# Nanobody design against ribosomal protein L29

Target, bacterial 50S ribosomal protein L29: MSRFIGGSAGAMAREIAEGFIIVTQNTLRRFTPEELRQLQFEIDKLLTALRAEQSPTDDPLTVQKRNRKISRLTQVTQIVQTLLQQRRG

Starting nanobody (VHH): QVQLQESGGGLVQAGGSLRLSCAASGNISSFTLVGWYRQAPGKERELVASITSSGKPKYADSVKGRFTISRDNAKNTVYLQMNSLKPEDTAVYYCAAYYIDDSDSGGGGGGVDQYWGQGTQVTVSS

Co-folded model of the target and the binder:
Amino acid sequence: MSRFIGGSAGAMAREIAEGFIIVTQNTLRRFTPEELRQLQFEIDKLLTALRAEQSPTDDPLTVQKRNRKISRLTQVTQIVQTLLQQRRG
Amino acid sequence: QVQLQESGGGLVQAGGSLRLSCAASGNISSFTLVGWYRQAPGKERELVASITSSGKPKYADSVKGRFTISRDNAKNTVYLQMNSLKPEDTAVYYCAAYYIDDSDSGGGGGGVDQYWGQGTQVTVSS
């Protein structure tokens, strides 16, 4: 069974961005370093896409929603990187 | 151990309504989060709606205002009321339940357990 919430790393990254789930170090405790890297890869793809969507004509609500998604993904990036540093051996 | 059974799918005309049920065996009250997903042919599975153990719902933008998720803990069941259905809602709908242990105690906690149903087909004709 896939350890990723939503059944895949991509699904999990999208659910993080949309605010469906809140991830802590304990949420990811049982992830392997490979799974952590897979999740980070999908997060990076979403961050790149979100930043590429930015336009000077975006209304304030659109900007706010995009920034919240970026913030959620960035928070989880910090958690994943911390866990990867702790487990390098 | 825990099994999830979806029901309530079927064929309905556009503009119609369906109510999906996700009944659990065992200890449904222990789930942190229950979600409804859908997968149309040739598309990725996507989260449609979720509900926490406290009853707080969240929705994908594509279904806000049309779908309502609810939870009946006494019946160990989570529902998805789908109104104003559109042909693009055609998909297999899956129920998933998660036990997310995010405690920071040293007692061996942490991690995610997830359980999935077999899916129920929803077909919306124009």

All structures and outcomes here were model predictions, not experimental results. Residues are numbered sequentially along each chain, not by an antibody scheme.

The site had two main patches. The binder's framework and CDR2 met target Gly6, Arg14, Glu15, Gly19 and Phe20. Its glycine-rich CDR3 lay against the target's N-terminal segment around Ile5 and the stretch from Asn26 to Arg30. Each step mutated the best design so far and was compared with it.

## Step 1: Ser103 to Gly, Ser105 to Gly

Predicted binding was essentially unaffected, and the starting design stayed. In CDR3, position 103 only grazed target Asn26 before and after, while 105 had no consistent contact, so neither hydroxyl seemed important in this pose.

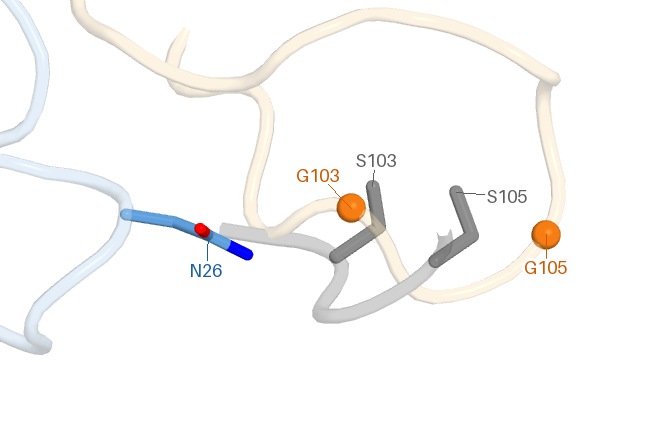
Ser103 to Gly and Ser105 to Gly near target Asn26, with old side chains gray, new ones orange and target residues blue. Throughout, dashed lines are the polar contacts of just the one model drawn; only those that persist from model to model count as bonds in the text.

## Step 2: Gly110 to Leu, Asp113 to Ser

Under these mutations, predicted affinity fell sharply, and the binder could not be placed reliably. Gly110 had brushed target Asn26, Arg29 and Arg30, while Asp113 had formed a salt bridge with that last arginine. Added bulk or the lost charge could have been responsible.

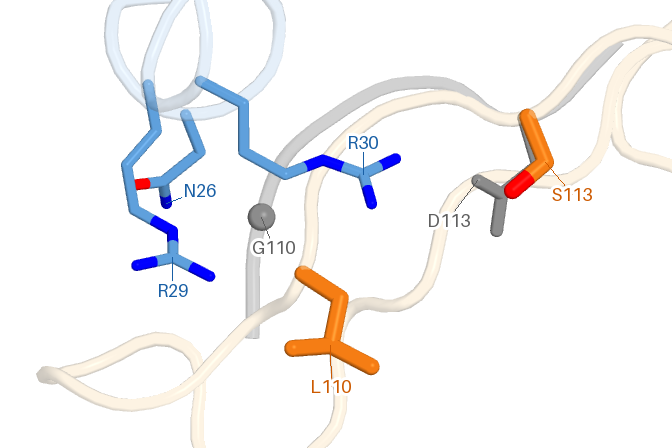
Gly110 to Leu and Asp113 to Ser, overlaid on the earlier pose with target Asn26, Arg29 and Arg30.

## Step 3: Asp102 to Trp, Val112 to Tyr

With both present, the modelled hold loosened greatly, leaving no dependable pose. Asp102's backbone had hydrogen-bonded to target Asn26. Val112 had packed against target Ile5 and Thr27, its backbone bonding to Arg30. Two large rings at once may have crowded the loop.

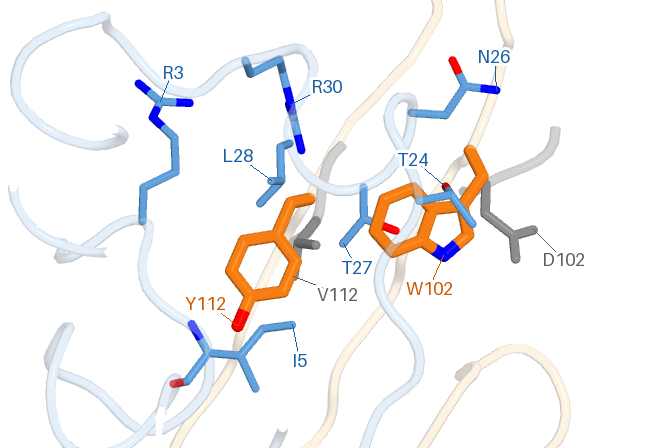
Asp102 to Trp and Val112 to Tyr, overlaid on the earlier pose near target Ile5, Asn26, Thr27 and Arg30.

## Step 4: Gly106 to Pro, Gly108 to Ser

This form was predicted to grip more tightly and became the best design so far. Position 106 still made no regular contact, and 108 kept its backbone bond to target Arg29. Asp102 lost its bond to target Asn26, and Val112 its packing on target Thr27. These contacts did not explain the gain, though replacing two glycines may have usefully stiffened CDR3.

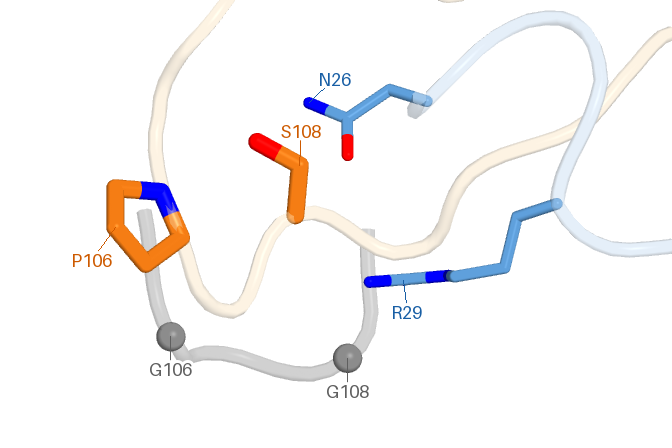
Gly106 to Pro and Gly108 to Ser near target Asn26 and Arg29, with the old binder overlaid on the new pose.

## Step 5: Tyr59 to Arg, Gly111 to Asn

The bottom line was far poorer predicted binding, with an uncertain pose. Tyr59 in CDR2 had only skimmed target Phe20, but Gly111 had bonded backbone to backbone with target Asn26. A side chain could have hindered that close approach.

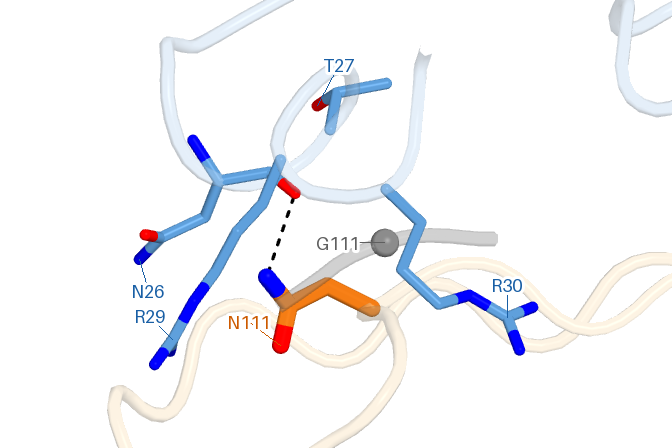
Gly111 to Asn among target Asn26, Thr27, Arg29 and Arg30.

## Step 6: Tyr98 to Phe, Gly110 to Ser

Computed affinity dropped steeply under this pair, and no convincing complex emerged. Tyr98 had packed against target Ile5 and hydrogen-bonded to the backbone of target Gly6. Phenylalanine lacks the hydroxyl for that bond, though losing Gly110 again may also have mattered.

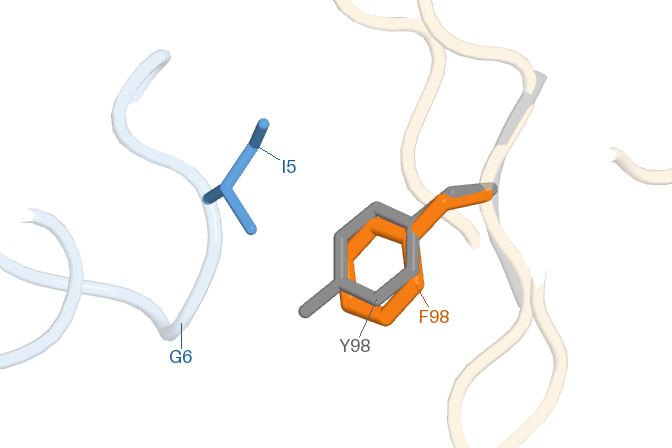
Tyr98 to Phe, overlaid on the earlier pose with target Ile5 and Gly6.

## Step 7: Leu33 to Val, Asp102 to Asn, Ser103 to Ala

With these three, the predicted hold loosened greatly. In the best design so far, unlike the start, Ser103 bonded to target Thr24 and Asn26 through its backbone, and to Asn26 through its hydroxyl. Alanine kept none of these bonds, a plausible cost, and Asn102 merely grazed target Asn26. Shortening Leu33 in CDR1 removed light contact with target Phe20 and Ile21, and Lys58 stopped packing on target Gly19.

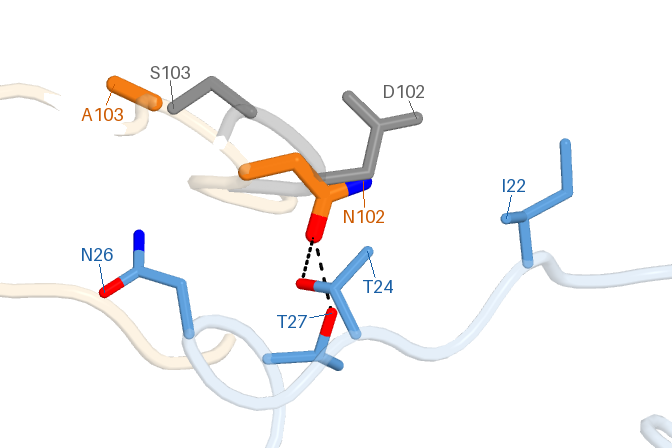
Asp102 to Asn and Ser103 to Ala near target Ile22, Thr24, Asn26 and Thr27, with the old binder overlaid on the new pose.

## Step 8: Leu33 to Phe, Tyr59 to Glu, Gly111 to Asn

This variant was predicted to grip less tightly. Phe33 packed against target Phe20 and Ile21, while Glu59 stayed peripheral. Asn111 rested on target Arg30 but lost the backbone bond to target Asn26, which Gly110 picked up. Further new contacts from Ser50 and Lys58 did not rescue the design, consistent with a preference for glycine at 111.

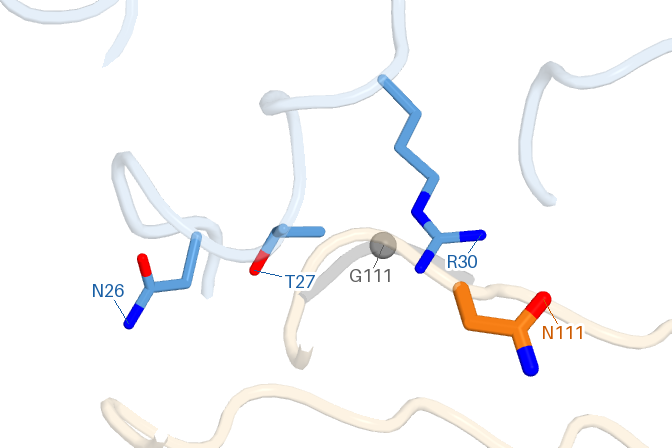
Gly111 to Asn beside target Asn26, Thr27 and Arg30.

## Step 9: Ile100 to Phe, Asp102 to Ser

The result was much poorer modelled binding and no trustworthy placement. Ile100 had packed on target Ile5, while Asp102 had lightly touched target Ile22, Thr24 and Thr27. A rigid ring may have fitted worse than branched isoleucine, but neither mutation was tested alone.

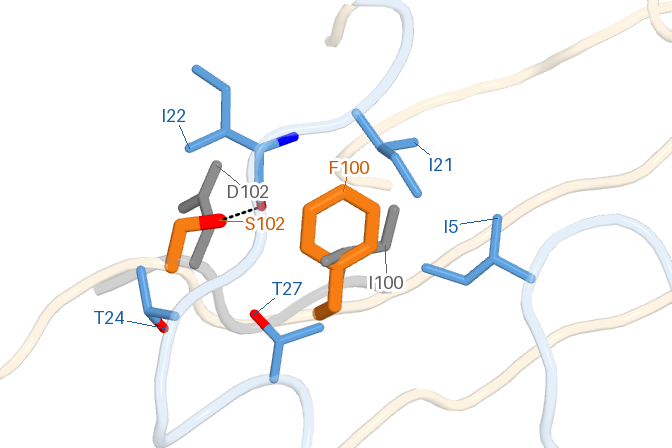
Ile100 to Phe and Asp102 to Ser near target Ile5, Ile22, Thr24 and Thr27.

## Step 10: Asp102 to Phe, Asp104 to Glu, Ser108 to Pro

Under these changes, expected affinity plunged and the pose became unreliable. Both aspartates had made only glancing contacts around target Thr24. Ser108's backbone had bonded to target Arg29, and proline, which restricts the backbone and lacks an amide hydrogen, may have disrupted that arrangement.

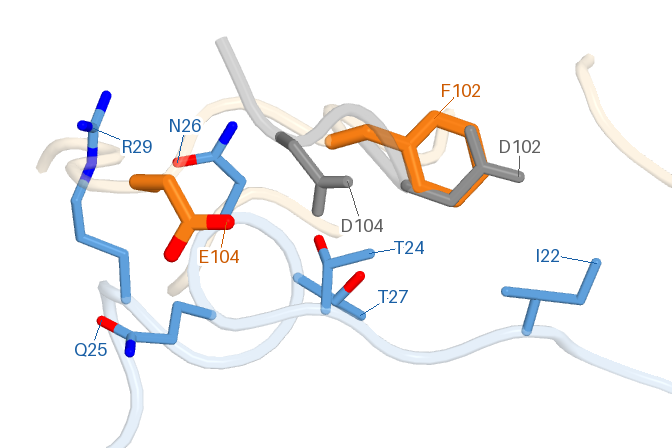
Asp102 to Phe and Asp104 to Glu, overlaid on the earlier pose near target Ile22, Thr24, Asn26 and Arg29.

## Step 11: Ser50 to Asn, Asp102 to Glu, Ser105 to Gly

With this trio, the computed hold loosened. Asn50 in CDR2 gained packing and a hydrogen bond with target Phe20, and Glu102's backbone bonded to target Asn26. Position 105 switched its backbone bond from target Asn26 to Arg29. Leu33 and Asp104 also gained contacts, so the contacts left the loss unexplained.

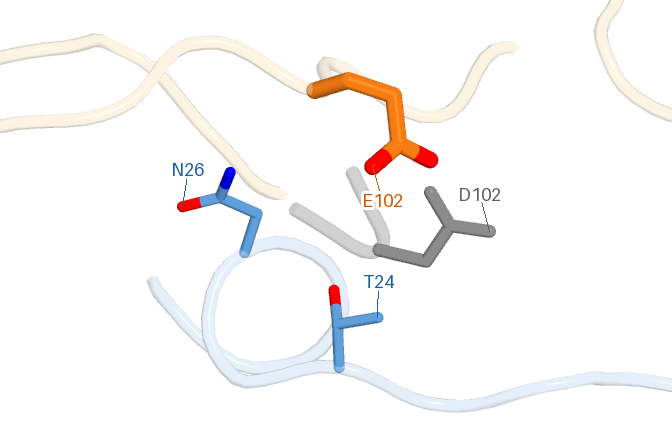
Asp102 to Glu near target Thr24 and Asn26, with the old binder overlaid on the new pose.

## Step 12: Asp102 to Met, Gly110 to Glu

This form was predicted to grip far less tightly and found no settled pose. Glutamate near target Arg29 and Arg30 might seem complementary, but leucine and serine at 110 had also accompanied large losses. The position may need glycine's flexibility, although each replacement came with another mutation.

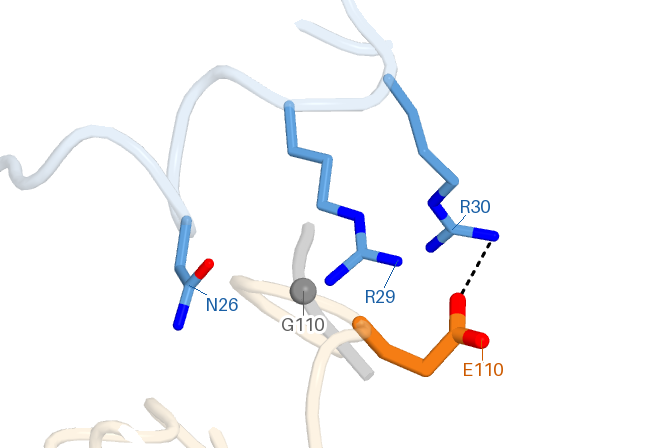
Gly110 to Glu beside target Asn26, Arg29 and Arg30.

## Step 13: Asp102 to Met, Asp104 to Leu

The upshot was far poorer predicted binding, again without a credible pose. Both aspartates had sat loosely by target Thr24, with Asp104 also near target Asn26. Hydrophobic replacements perhaps suited this polar surface badly.

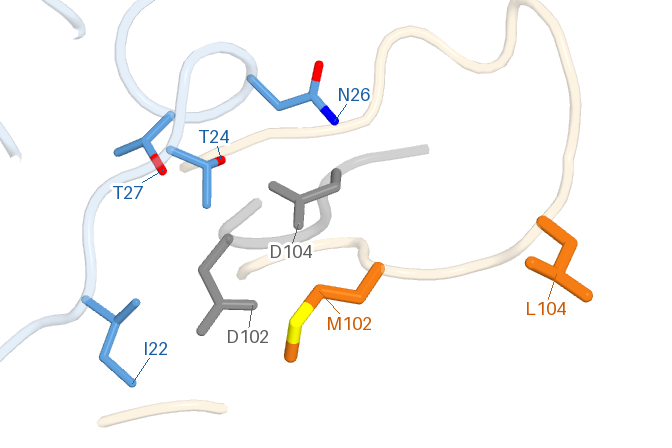
Asp102 to Met and Asp104 to Leu, overlaid on the earlier pose with target Ile22, Thr24, Asn26 and Thr27.

## Step 14: Ser103 to Gly, Val112 to Trp

Modelled affinity fell heavily under this pair, and the placement was uncertain. Glycine removed the hydroxyl that now bonded to target Asn26, so its harmlessness in step 1 need not have carried over. Tryptophan may also have been too large where valine had packed on target Ile5.

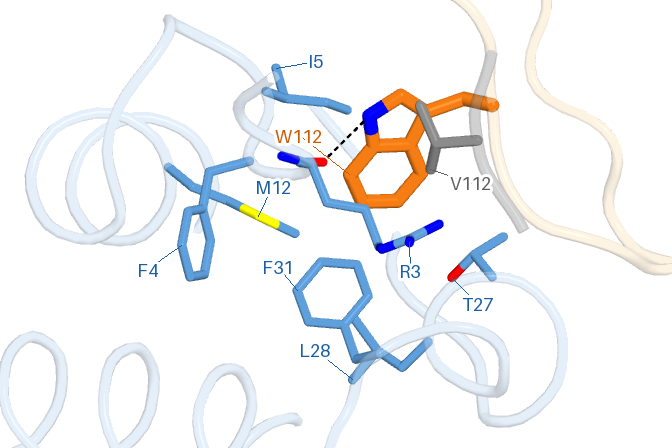
Val112 to Trp among target Arg3, Phe4, Ile5, Thr27 and Phe31.

## Step 15: Asp102 to Gln, Ser105 to Asp

With both in place, the predicted hold tightened, and this became the best design so far. Gln102 hydrogen-bonded to the backbone of target Ile22, which aspartate had only grazed. Asp105 kept the backbone bond to target Asn26, and Pro106 gained one to target Arg29. Glutamine's longer reach and amide donor plausibly helped, though its effect was not isolated.

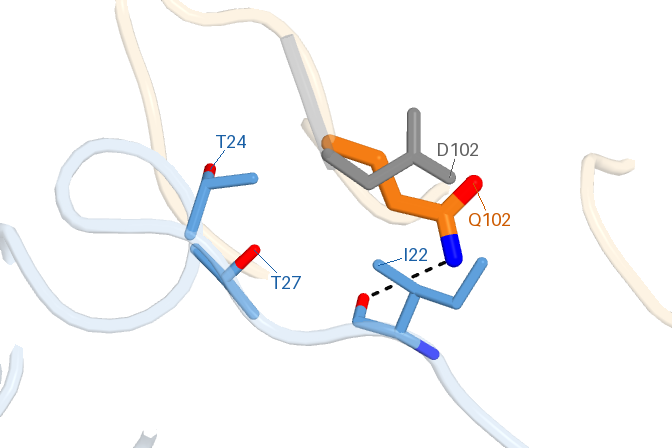
Asp102 to Gln beside target Ile22, Thr24 and Thr27.

## Step 16: Lys56 to Ile, Gly107 to Ser, Val112 to Phe

This form was predicted to grip more tightly and was kept. Where valine had packed only on target Ile5, Phe112 also reached target Arg3, Phe4 and Phe31. Gln114 gained a bond to the backbone of target Gly6. Position 56 stayed clear of the target, and Ser107 just brushed target Arg29. The ring's fit in this largely hydrophobic patch was the likeliest, though unproven, cause.

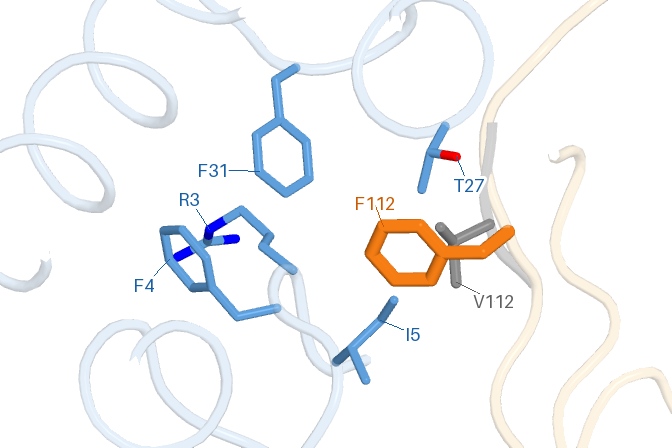
Val112 to Phe among target Arg3, Phe4, Ile5, Thr27 and Phe31.

## The resulting design

The best design overall combined steps 4, 15 and 16. It had a confidently modelled interface and was predicted to bind far better than the start.

Final sequence: QVQLQESGGGLVQAGGSLRLSCAASGNISSFTLVGWYRQAPGKERELVASITSSGIPKYADSVKGRFTISRDNAKNTVYLQMNSLKPEDTAVYYCAAYYIDQSDDPSSGGGFDQYWGQGTQVTVSS

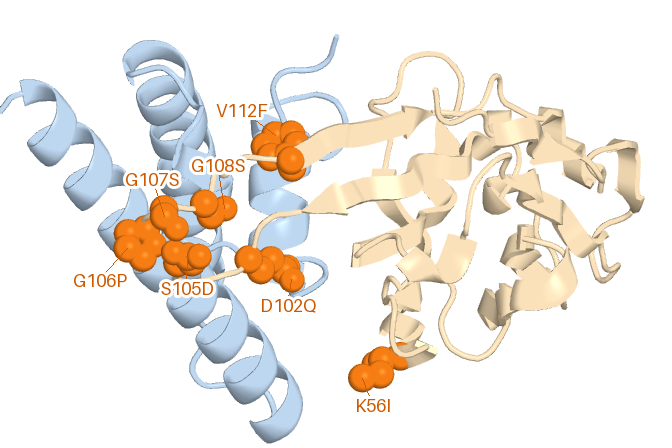
The final complex, with the target pale blue, the binder pale orange and side chains that differ from the start as orange spheres.

## What this target wants

The predictions favored hydrophobic packing around target Ile5, supplied by Tyr98, Ile100 and Phe112. Along target Ile22 to Arg29, they favored polar groups and backbone hydrogen bonds: an amide on Gln102, a hydroxyl on Ser103, and main-chain contacts from Asp101, Asp105, Pro106, Ser108 and Gly111.

Outside CDR3, Tyr37, Leu47, Lys58 and Trp116 packed across target Gly6, Glu15, Gly19 and Phe20. Acidic Glu44 and Asp61 paired with target Arg14 and Lys65, respectively.

The predictions disfavored designs that replaced Gly110 or Gly111, put hydrophobic residues at 102 or 104, placed proline at 108, or used tyrosine or tryptophan at 112. Because mutations always came in groups, these preferences remained inferences.